# Substitutions in a minibinder against a Streptomyces winged helix protein

The target is a winged helix DNA-binding protein from Streptomyces, and the sequence used may be one domain of it. Its site is mostly helical, with leucine- and alanine-rich patches, several charged side chains and some exposed backbone.

Target sequence: MPGGPTSPQLAVLALLAVEQPLDQQTIGERGGFDKSTCGYLIDRMDRAGLIHAAVDPANRRRKLVHLTPEGRSTLDETLPVTRQVEDTMTASLTQSERTELNRLLAKMLTLQGAGSAP

The binder has 66 residues and meets the site with two helices.

Starting sequence: MSRESRRELKEALMGLVNRFILGLVLEEAKRLMEEKGMSPEEAIREAKRRHRERYKFWKKIIEKID

Co-folded model of the target and the binder:
Amino acid sequence: MPGGPTSPQLAVLALLAVEQPLDQQTIGERGGFDKSTCGYLIDRMDRAGLIHAAVDPANRRRKLVHLTPEGRSTLDETLPVTRQVEDTMTASLTQSERTELNRLLAKMLTLQGAGSAP
Amino acid sequence: MSRESRRELKEALMGLVNRFILGLVLEEAKRLMEEKGMSPEEAIREAKRRHRERYKFWKKIIEKID
Repeated sequence: MPGGPTSPQLAVLALLAVEQPLDQQTIGERGGFDKSTCGYLIDRMDRAGLIHAAVDPANRRRKLVHLTPEGRSTLDETLPVTRQVEDTMTASLTQSERTELNRLLAKMLTLQGAGSAP
Repeated sequence: MSRESRRELKEALMGLVNRFILGLVLEEAKRLMEEKGMSPEEAIREAKRRHRERYKFWKKIIEKID
């Protein structure tokens, strides 16, 4: 793949590494892709050999997606680069501050006002 | 991979997930303000609700790297 996997492609690889096969709709829901974007993404990754997508023989309206050995290798090669970028982004922070940053970001993302206690 | 390296990888990936979900929330909140006329406070609250299960799922994925 020229330039390595895109961020959406990396997300698909990670989803499949934890649970496969997944149907295309589930990948879209978990990855935050609308239907057309997800279809395009899956088609490109299948043609690149990173995943294998095939019609489910038990339900021909469903396309099941598997991670290929090349896709797994690509994920494994990309995760250290991703870690390196994150480490560089947070280089001015101590380890304690990095942990606290993650805690604070998680706090910001938690739904609080609509029904949260107090 | 050593246990220390795995822990450091999980922390880095959690940072990536947090920023990924934050980006989705912010973009959706902007869309809600533009398309539905929500106040910023309403739009952020609704966007967080829409991505809540996605965020929980990605945190679970990170925790299961072992």

All structures and changes in binding described here are computed, and none is measured. Each design is made from the running best, initially the starting sequence, and compared with it.

## Design 1: S5E, L16R and F57Y

The sequence containing S5E, L16R and F57Y is predicted to bind the target more tightly. On binder helix 1, L16 only grazes target T82 and E86, whereas R16 rests against T82, forms a salt bridge with E86 and hydrogen-bonds to target S7. On helix 2, Y57 keeps the ring's packing against target L15 and R30 and adds a hydrogen bond to R30. Binder position 5 stays marginal. The new polar contacts plausibly explain the gain, although no substitution is isolated. All three are carried forward.

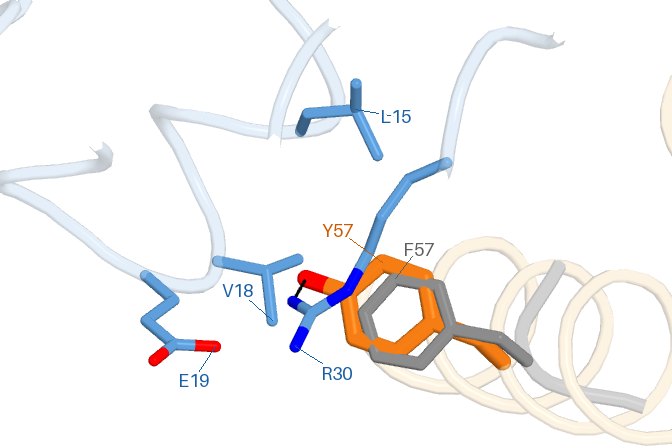
F57Y beside target L15, V18, E19 and R30, with the old side chain gray, the new one orange and target residues blue. These views use one predicted model apiece and draw its polar contacts as dashes; the text follows the consensus of the predictions, so the two can differ.

## Design 2: E5V and E11D

Following E5V and E11D, the complex shows impaired predicted binding. Binder E11, on helix 1, hydrogen-bonds to target Q95 and T99. D11 keeps only a backbone hydrogen bond to target N102, probably because aspartate is one methylene too short to reach the others. Binder G15 and N18 each lose a hydrogen bond to N102 as well, while position 5 still only brushes target R83. Neither substitution is kept.

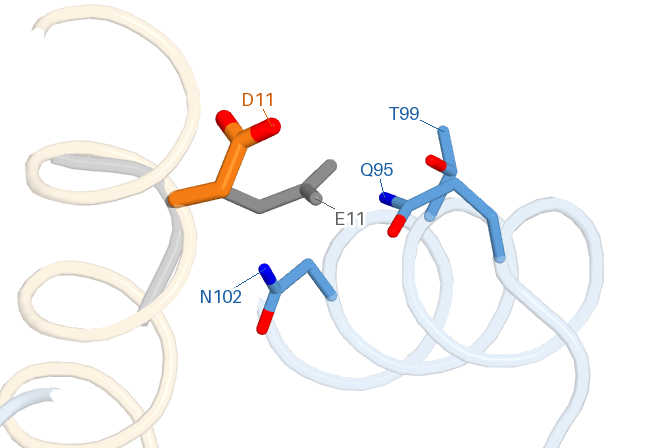
E11D with target Q95, T99 and N102.

## Design 3: N18D and I21G

It would seem that N18D and I21G leave predicted affinity far lower. In the running best, binder N18 hydrogen-bonds to target N102 and lies against L105, and binder I21 covers target L109. The variant cannot be placed reliably, so its contacts are unknown. Aspartate lacks the amide's hydrogen-bond donor, and glycine removes a nonpolar side chain and tends to loosen a helix, so either could be responsible. Design 1 remains the running best.

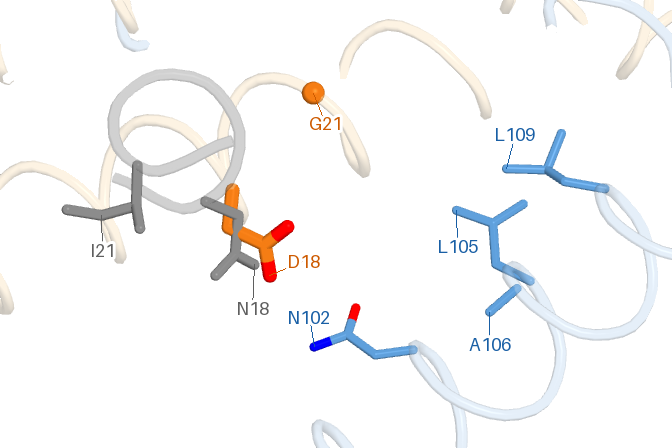
N18D and I21G with target N102, L105, A106 and L109.

## Design 4: A12H

Predicted affinity for the A12H design is compromised. Binder A12 sits against target R83 and E86. Histidine keeps both and reaches target T82, but binder L9 loses its packing with target L79 and R83, and binder L13 loses L79. The larger side chain may prop this stretch of helix 1 away from the surface. Alanine is retained.

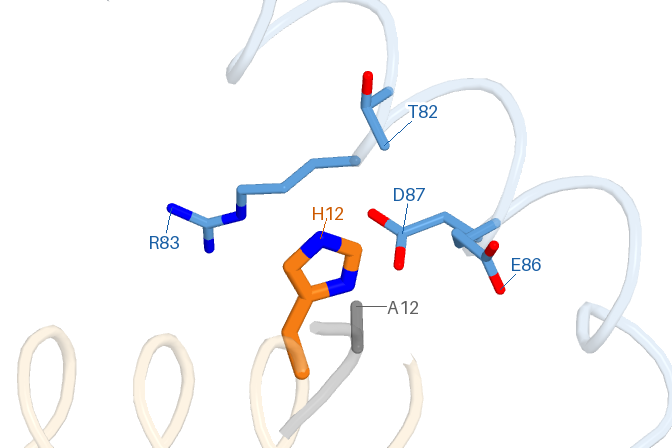
A12H with target T82, R83, E86 and D87.

## Design 5: K48W

Should K48W be made, recognition of the target is expected to deteriorate sharply. Binder K48, on helix 2, donates a hydrogen bond to the backbone of target M108 and lies along L109 and L111. No dependable bound arrangement emerges with tryptophan, whose rigid, bulky ring may not fit where a slender chain does. The substitution is dropped.

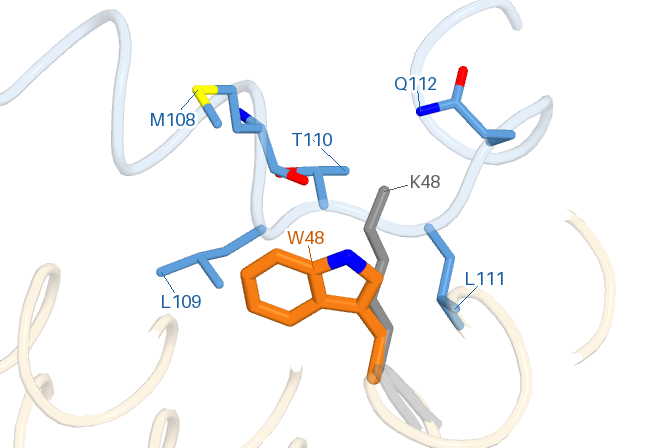
K48W, overlaid on the earlier design's pose, with target M108, L109, T110 and L111.

## Design 6: E8D and R54F

The sequence containing E8D and R54F is modelled as binding much more loosely. Binder E8, on helix 1, forms a salt bridge with target R83. Binder R54, on helix 2, hydrogen-bonds to the backbone of target E29 and leans on R30. The variant's position on the target is uncertain. A shorter acid could strain the salt bridge, and a phenyl ring cannot donate the hydrogen bond, but the two effects are not separated. Both substitutions are discarded.

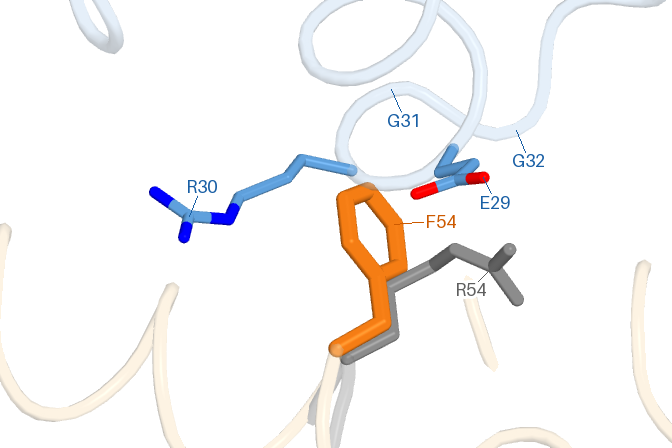
R54F, overlaid on the earlier design's pose, with target E29, R30, G31 and G32.

## Design 7: R19V, I21N and R49V

Following R19V, I21N and R49V, computed binding is severely impaired. Beforehand, binder R19 pairs with target E86, binder I21 contacts target L109, and binder R49 contacts target L111. Afterward, no trustworthy complex is found. Removing a salt bridge and setting a polar amide beside a leucine are both plausible costs, and R49V may also contribute. The running best is unchanged.

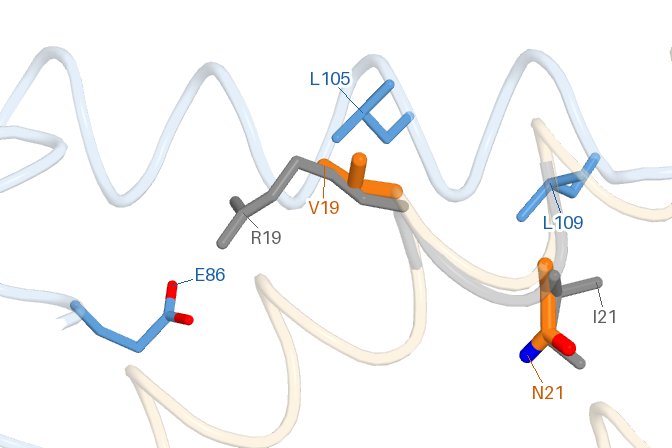
R19V and I21N, overlaid on the earlier design's pose, with target E86, L105 and L109.

## Design 8: E5D and W58M

E5D and W58M appear to leave modelled affinity far lower. Binder W58, on helix 2, spreads across target A11, A14 and L15 and hydrogen-bonds to the backbone of target R30. Methionine offers neither the broad ring nor its NH, and the variant has no reliable placement. Because binder E5 hardly meets the target, W58M is the likelier cause, though it is not tested alone. Neither substitution is kept.

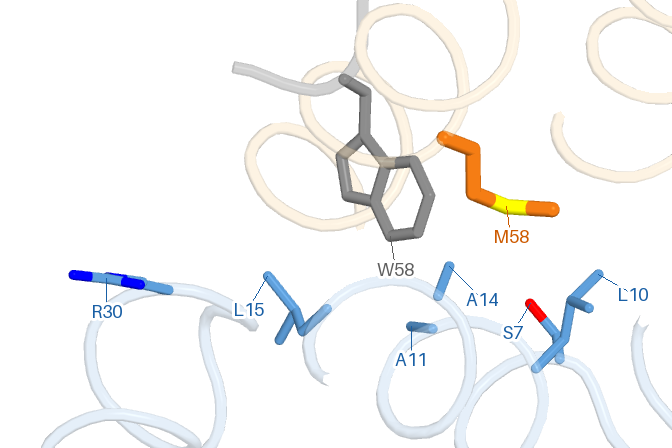
W58M with target A11, A14, L15 and R30.

## Design 9: I21M

Predicted affinity for the I21M design is improved. Methionine on helix 1 packs against target L109, as isoleucine does. The new contacts arise elsewhere: binder N18 also reaches L109, and binder I65 meets target A14. An unbranched, flexible nonpolar chain may let the binder settle more closely, but the contact at position 21 does not itself explain the gain. This design becomes the running best.

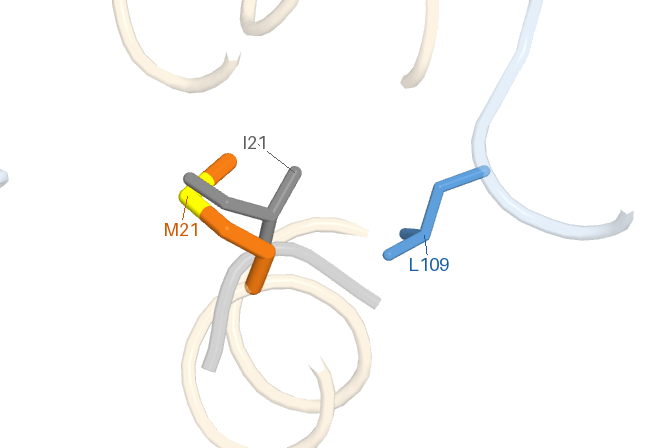
I21M with target L109.

## Design 10: R19V and R52Y

Should R19V and R52Y be made, recognition is predicted to deteriorate greatly. Binder V19 gives up the salt bridge to target E86 and only skims target L105. Binder Y52, on helix 2, packs against target L111, which R52 scarcely reaches. Binder N18, L22 and K48 gain contacts with target A106, M108 and the T110 backbone, respectively, while binder K48 loses target L111 and binder I65 loses target A14. The added contacts apparently fail to offset the losses, of which the salt bridge is a likely major one. Design 9 remains the running best.

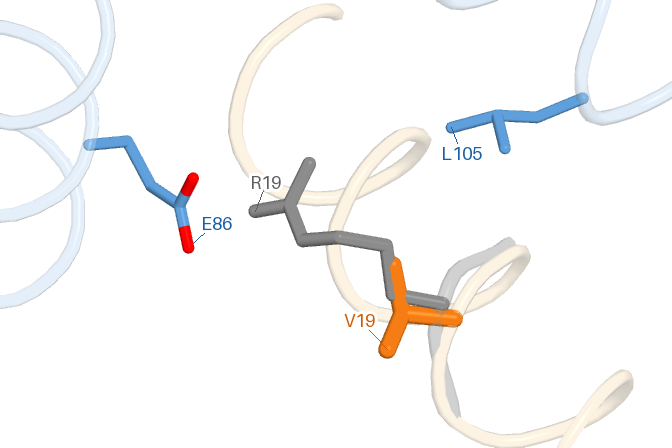
R19V with target E86 and L105.

## Design 11: R54L

The sequence containing R54L is predicted to bind far more loosely. In the running best, binder R54 hydrogen-bonds to the backbone of target E29 and R30 and lies against R30 and G32. With leucine, the bound arrangement is unresolved. This single substitution suggests that the exposed backbone needs a polar partner, which a hydrocarbon cannot supply. Arginine stays.

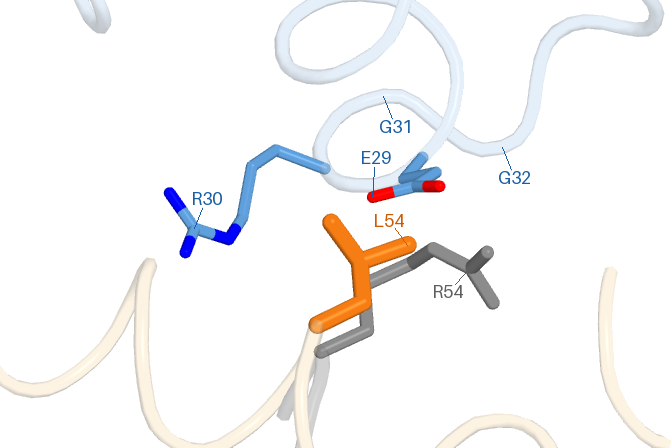
R54L, overlaid on the earlier design's pose, with target E29, R30, G31 and G32.

## Design 12: A12G and D66R

Following A12G and D66R, the complex shows greatly impaired binding in the model. Without its methyl group, binder position 12 loses target R83 and keeps only a glancing contact with E86. At the binder's C terminus, R66 loses the faint contact that D66 makes with target R72, possibly through charge repulsion. Binder N18 also loses a hydrogen bond to target N102, and binder I65 leaves target A14. Lost packing and a more flexible helix could explain the result, but D66R may share in it. Neither is kept.

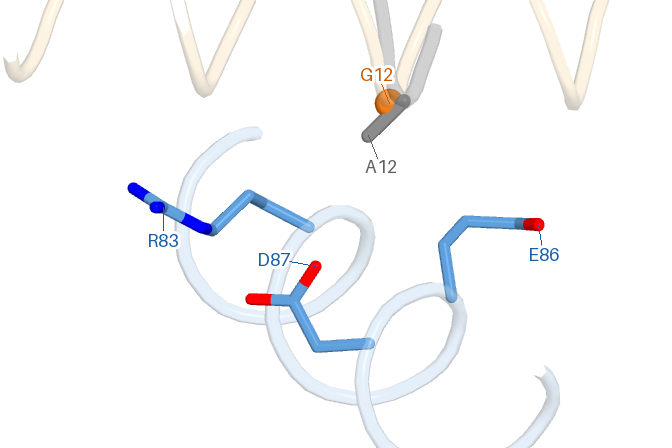
A12G with target R83, E86 and D87.

## Design 13: R54K

It would seem that R54K leaves computed affinity much lower. Lysine preserves the charge but makes neither of arginine's hydrogen bonds to the backbone of target E29 and R30, and only brushes that region. Binder L9 loses target R83, and binder I65 loses target A14 and L79. Positive charge alone therefore looks insufficient, and the reach and multiple donors of the guanidinium group probably matter. The running best is unchanged.

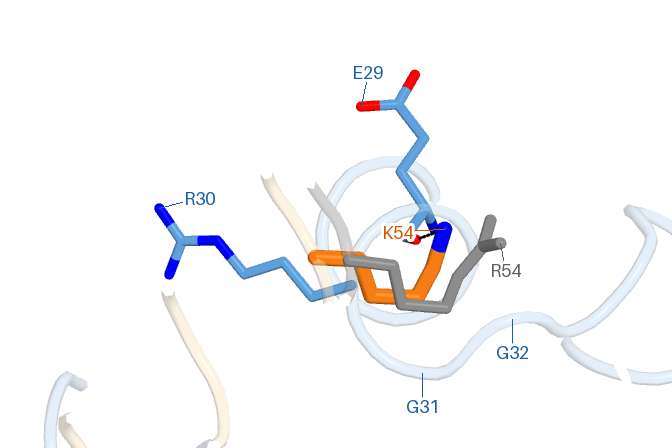
R54K with target E29, R30, G31 and G32.

## Design 14: L22P and K64R

Predicted affinity with L22P and K64R is severely compromised. Binder L22, on helix 1, rests on target L109, and binder K64, on helix 2, on target V18. The variant yields no credible placement. Proline lacks the backbone NH that a helix relies on and is the more suspect change, although K64R is not assessed separately. Both are dropped.

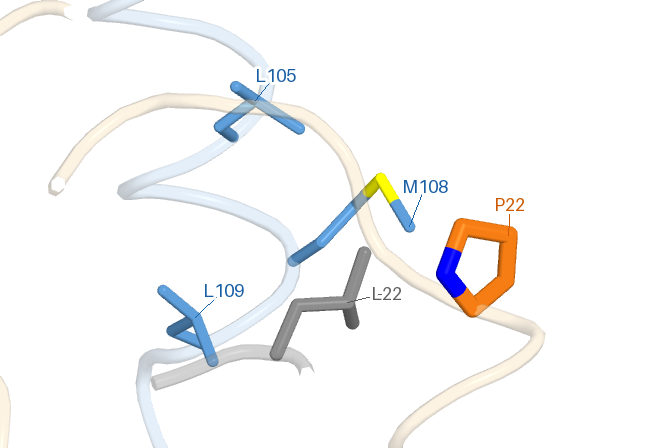
L22P, overlaid on the earlier design's pose, with target L105, M108 and L109.

## Design 15: I61V and I65L

Should I61V and I65L be made, recognition of the target is expected to improve. Binder position 61, on helix 2, keeps target V18 and exchanges L15 for A14. Binder position 65, in the terminal loop, moves from target A14 and L79 to V18. The pair may fit this nonpolar patch more comfortably, though the rearranged contacts give no clear reason for the gain. Both substitutions enter the running best.

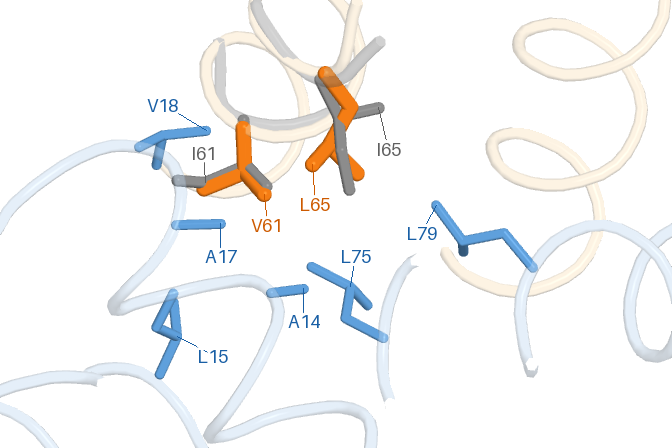
I61V and I65L with target A14, L15, V18 and L79.

## Design 16: E5D, K48Q and R54N

The sequence containing E5D, K48Q and R54N is computed to bind more loosely. Binder D5 remains peripheral, and Q48 preserves lysine's hydrogen bond to the target M108 backbone and its contact with L111. Binder N54 bonds to the backbone of target R30 instead of E29 and loses G32. Binder F20 gains target G31, while binder W58 loses target A14. Keeping a backbone hydrogen bond may explain why the decline is milder than with R54L or R54K, although the other residues differ too. None of the three is kept.

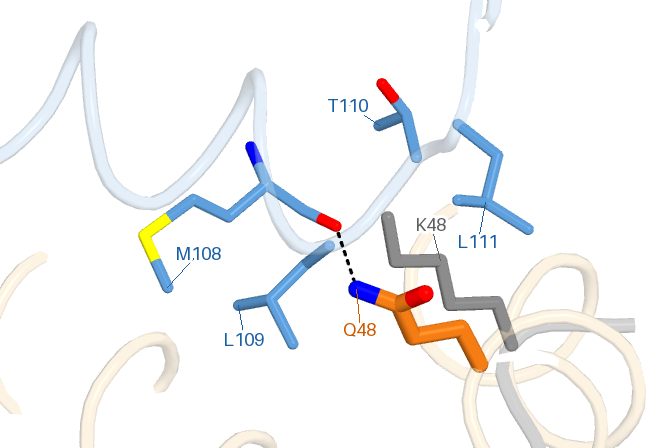
K48Q with target M108, L109, T110 and L111.

## Design 17: Y55I and W58A

Following Y55I and W58A, predicted binding is heavily impaired. Binder Y55 covers target A106 and L109, while binder W58 covers target A11, A14 and L15 and bonds to the R30 backbone. The variant cannot be positioned with confidence, probably because removing both rings strips much of the contact surface from helix 2. Both substitutions are rejected.

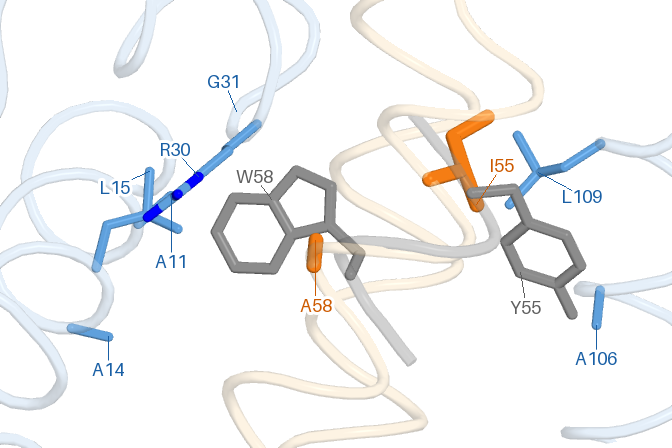
Y55I and W58A with target A11, A14, L15, R30, A106 and L109.

## The final design and what the target favors

Design 15 is the best overall, carrying S5E, L16R, I21M, F57Y, I61V and I65L. Its predicted binding is far better than that of the starting sequence, and its interface is modelled with confidence.

Final sequence: MSREERRELKEALMGRVNRFMLGLVLEEAKRLMEEKGMSPEEAIREAKRRHRERYKYWKKVIEKLD

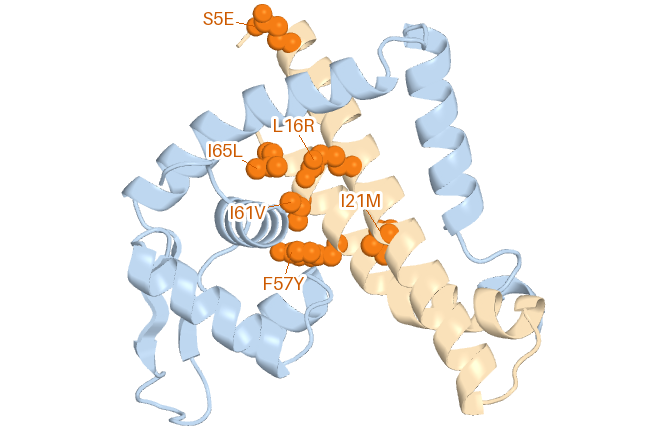
The whole final complex, with the target pale blue, the binder pale orange and side chains that differ from the start as orange spheres.

On binder helix 1, the predictions favor long polar side chains: E8 for target R83, E11 for target Q95 and T99, and R16 and R19 for target E86. They also favor an amide at binder position 18 for target N102, a small alanine at 12, leucines at 9 and 13 against target L79, and methionine over isoleucine at 21 against target L109.

On binder helix 2, they favor hydrogen-bond donors for the target's backbone, with a slender chain such as lysine at 48 and arginine in particular at 54. Binder Y55, Y57 and W58 supply aromatic surface, and binder V61 and L65 supply aliphatic packing around target V18.

Single substitutions argue against bulky rings at binder positions 12 and 48, and against leucine or lysine at 54. Less directly, the predictions for combined substitutions disfavor shortening the acids at 8 and 11, removing R19 or the rings at 55 and 58, and placing glycine or proline in helix 1.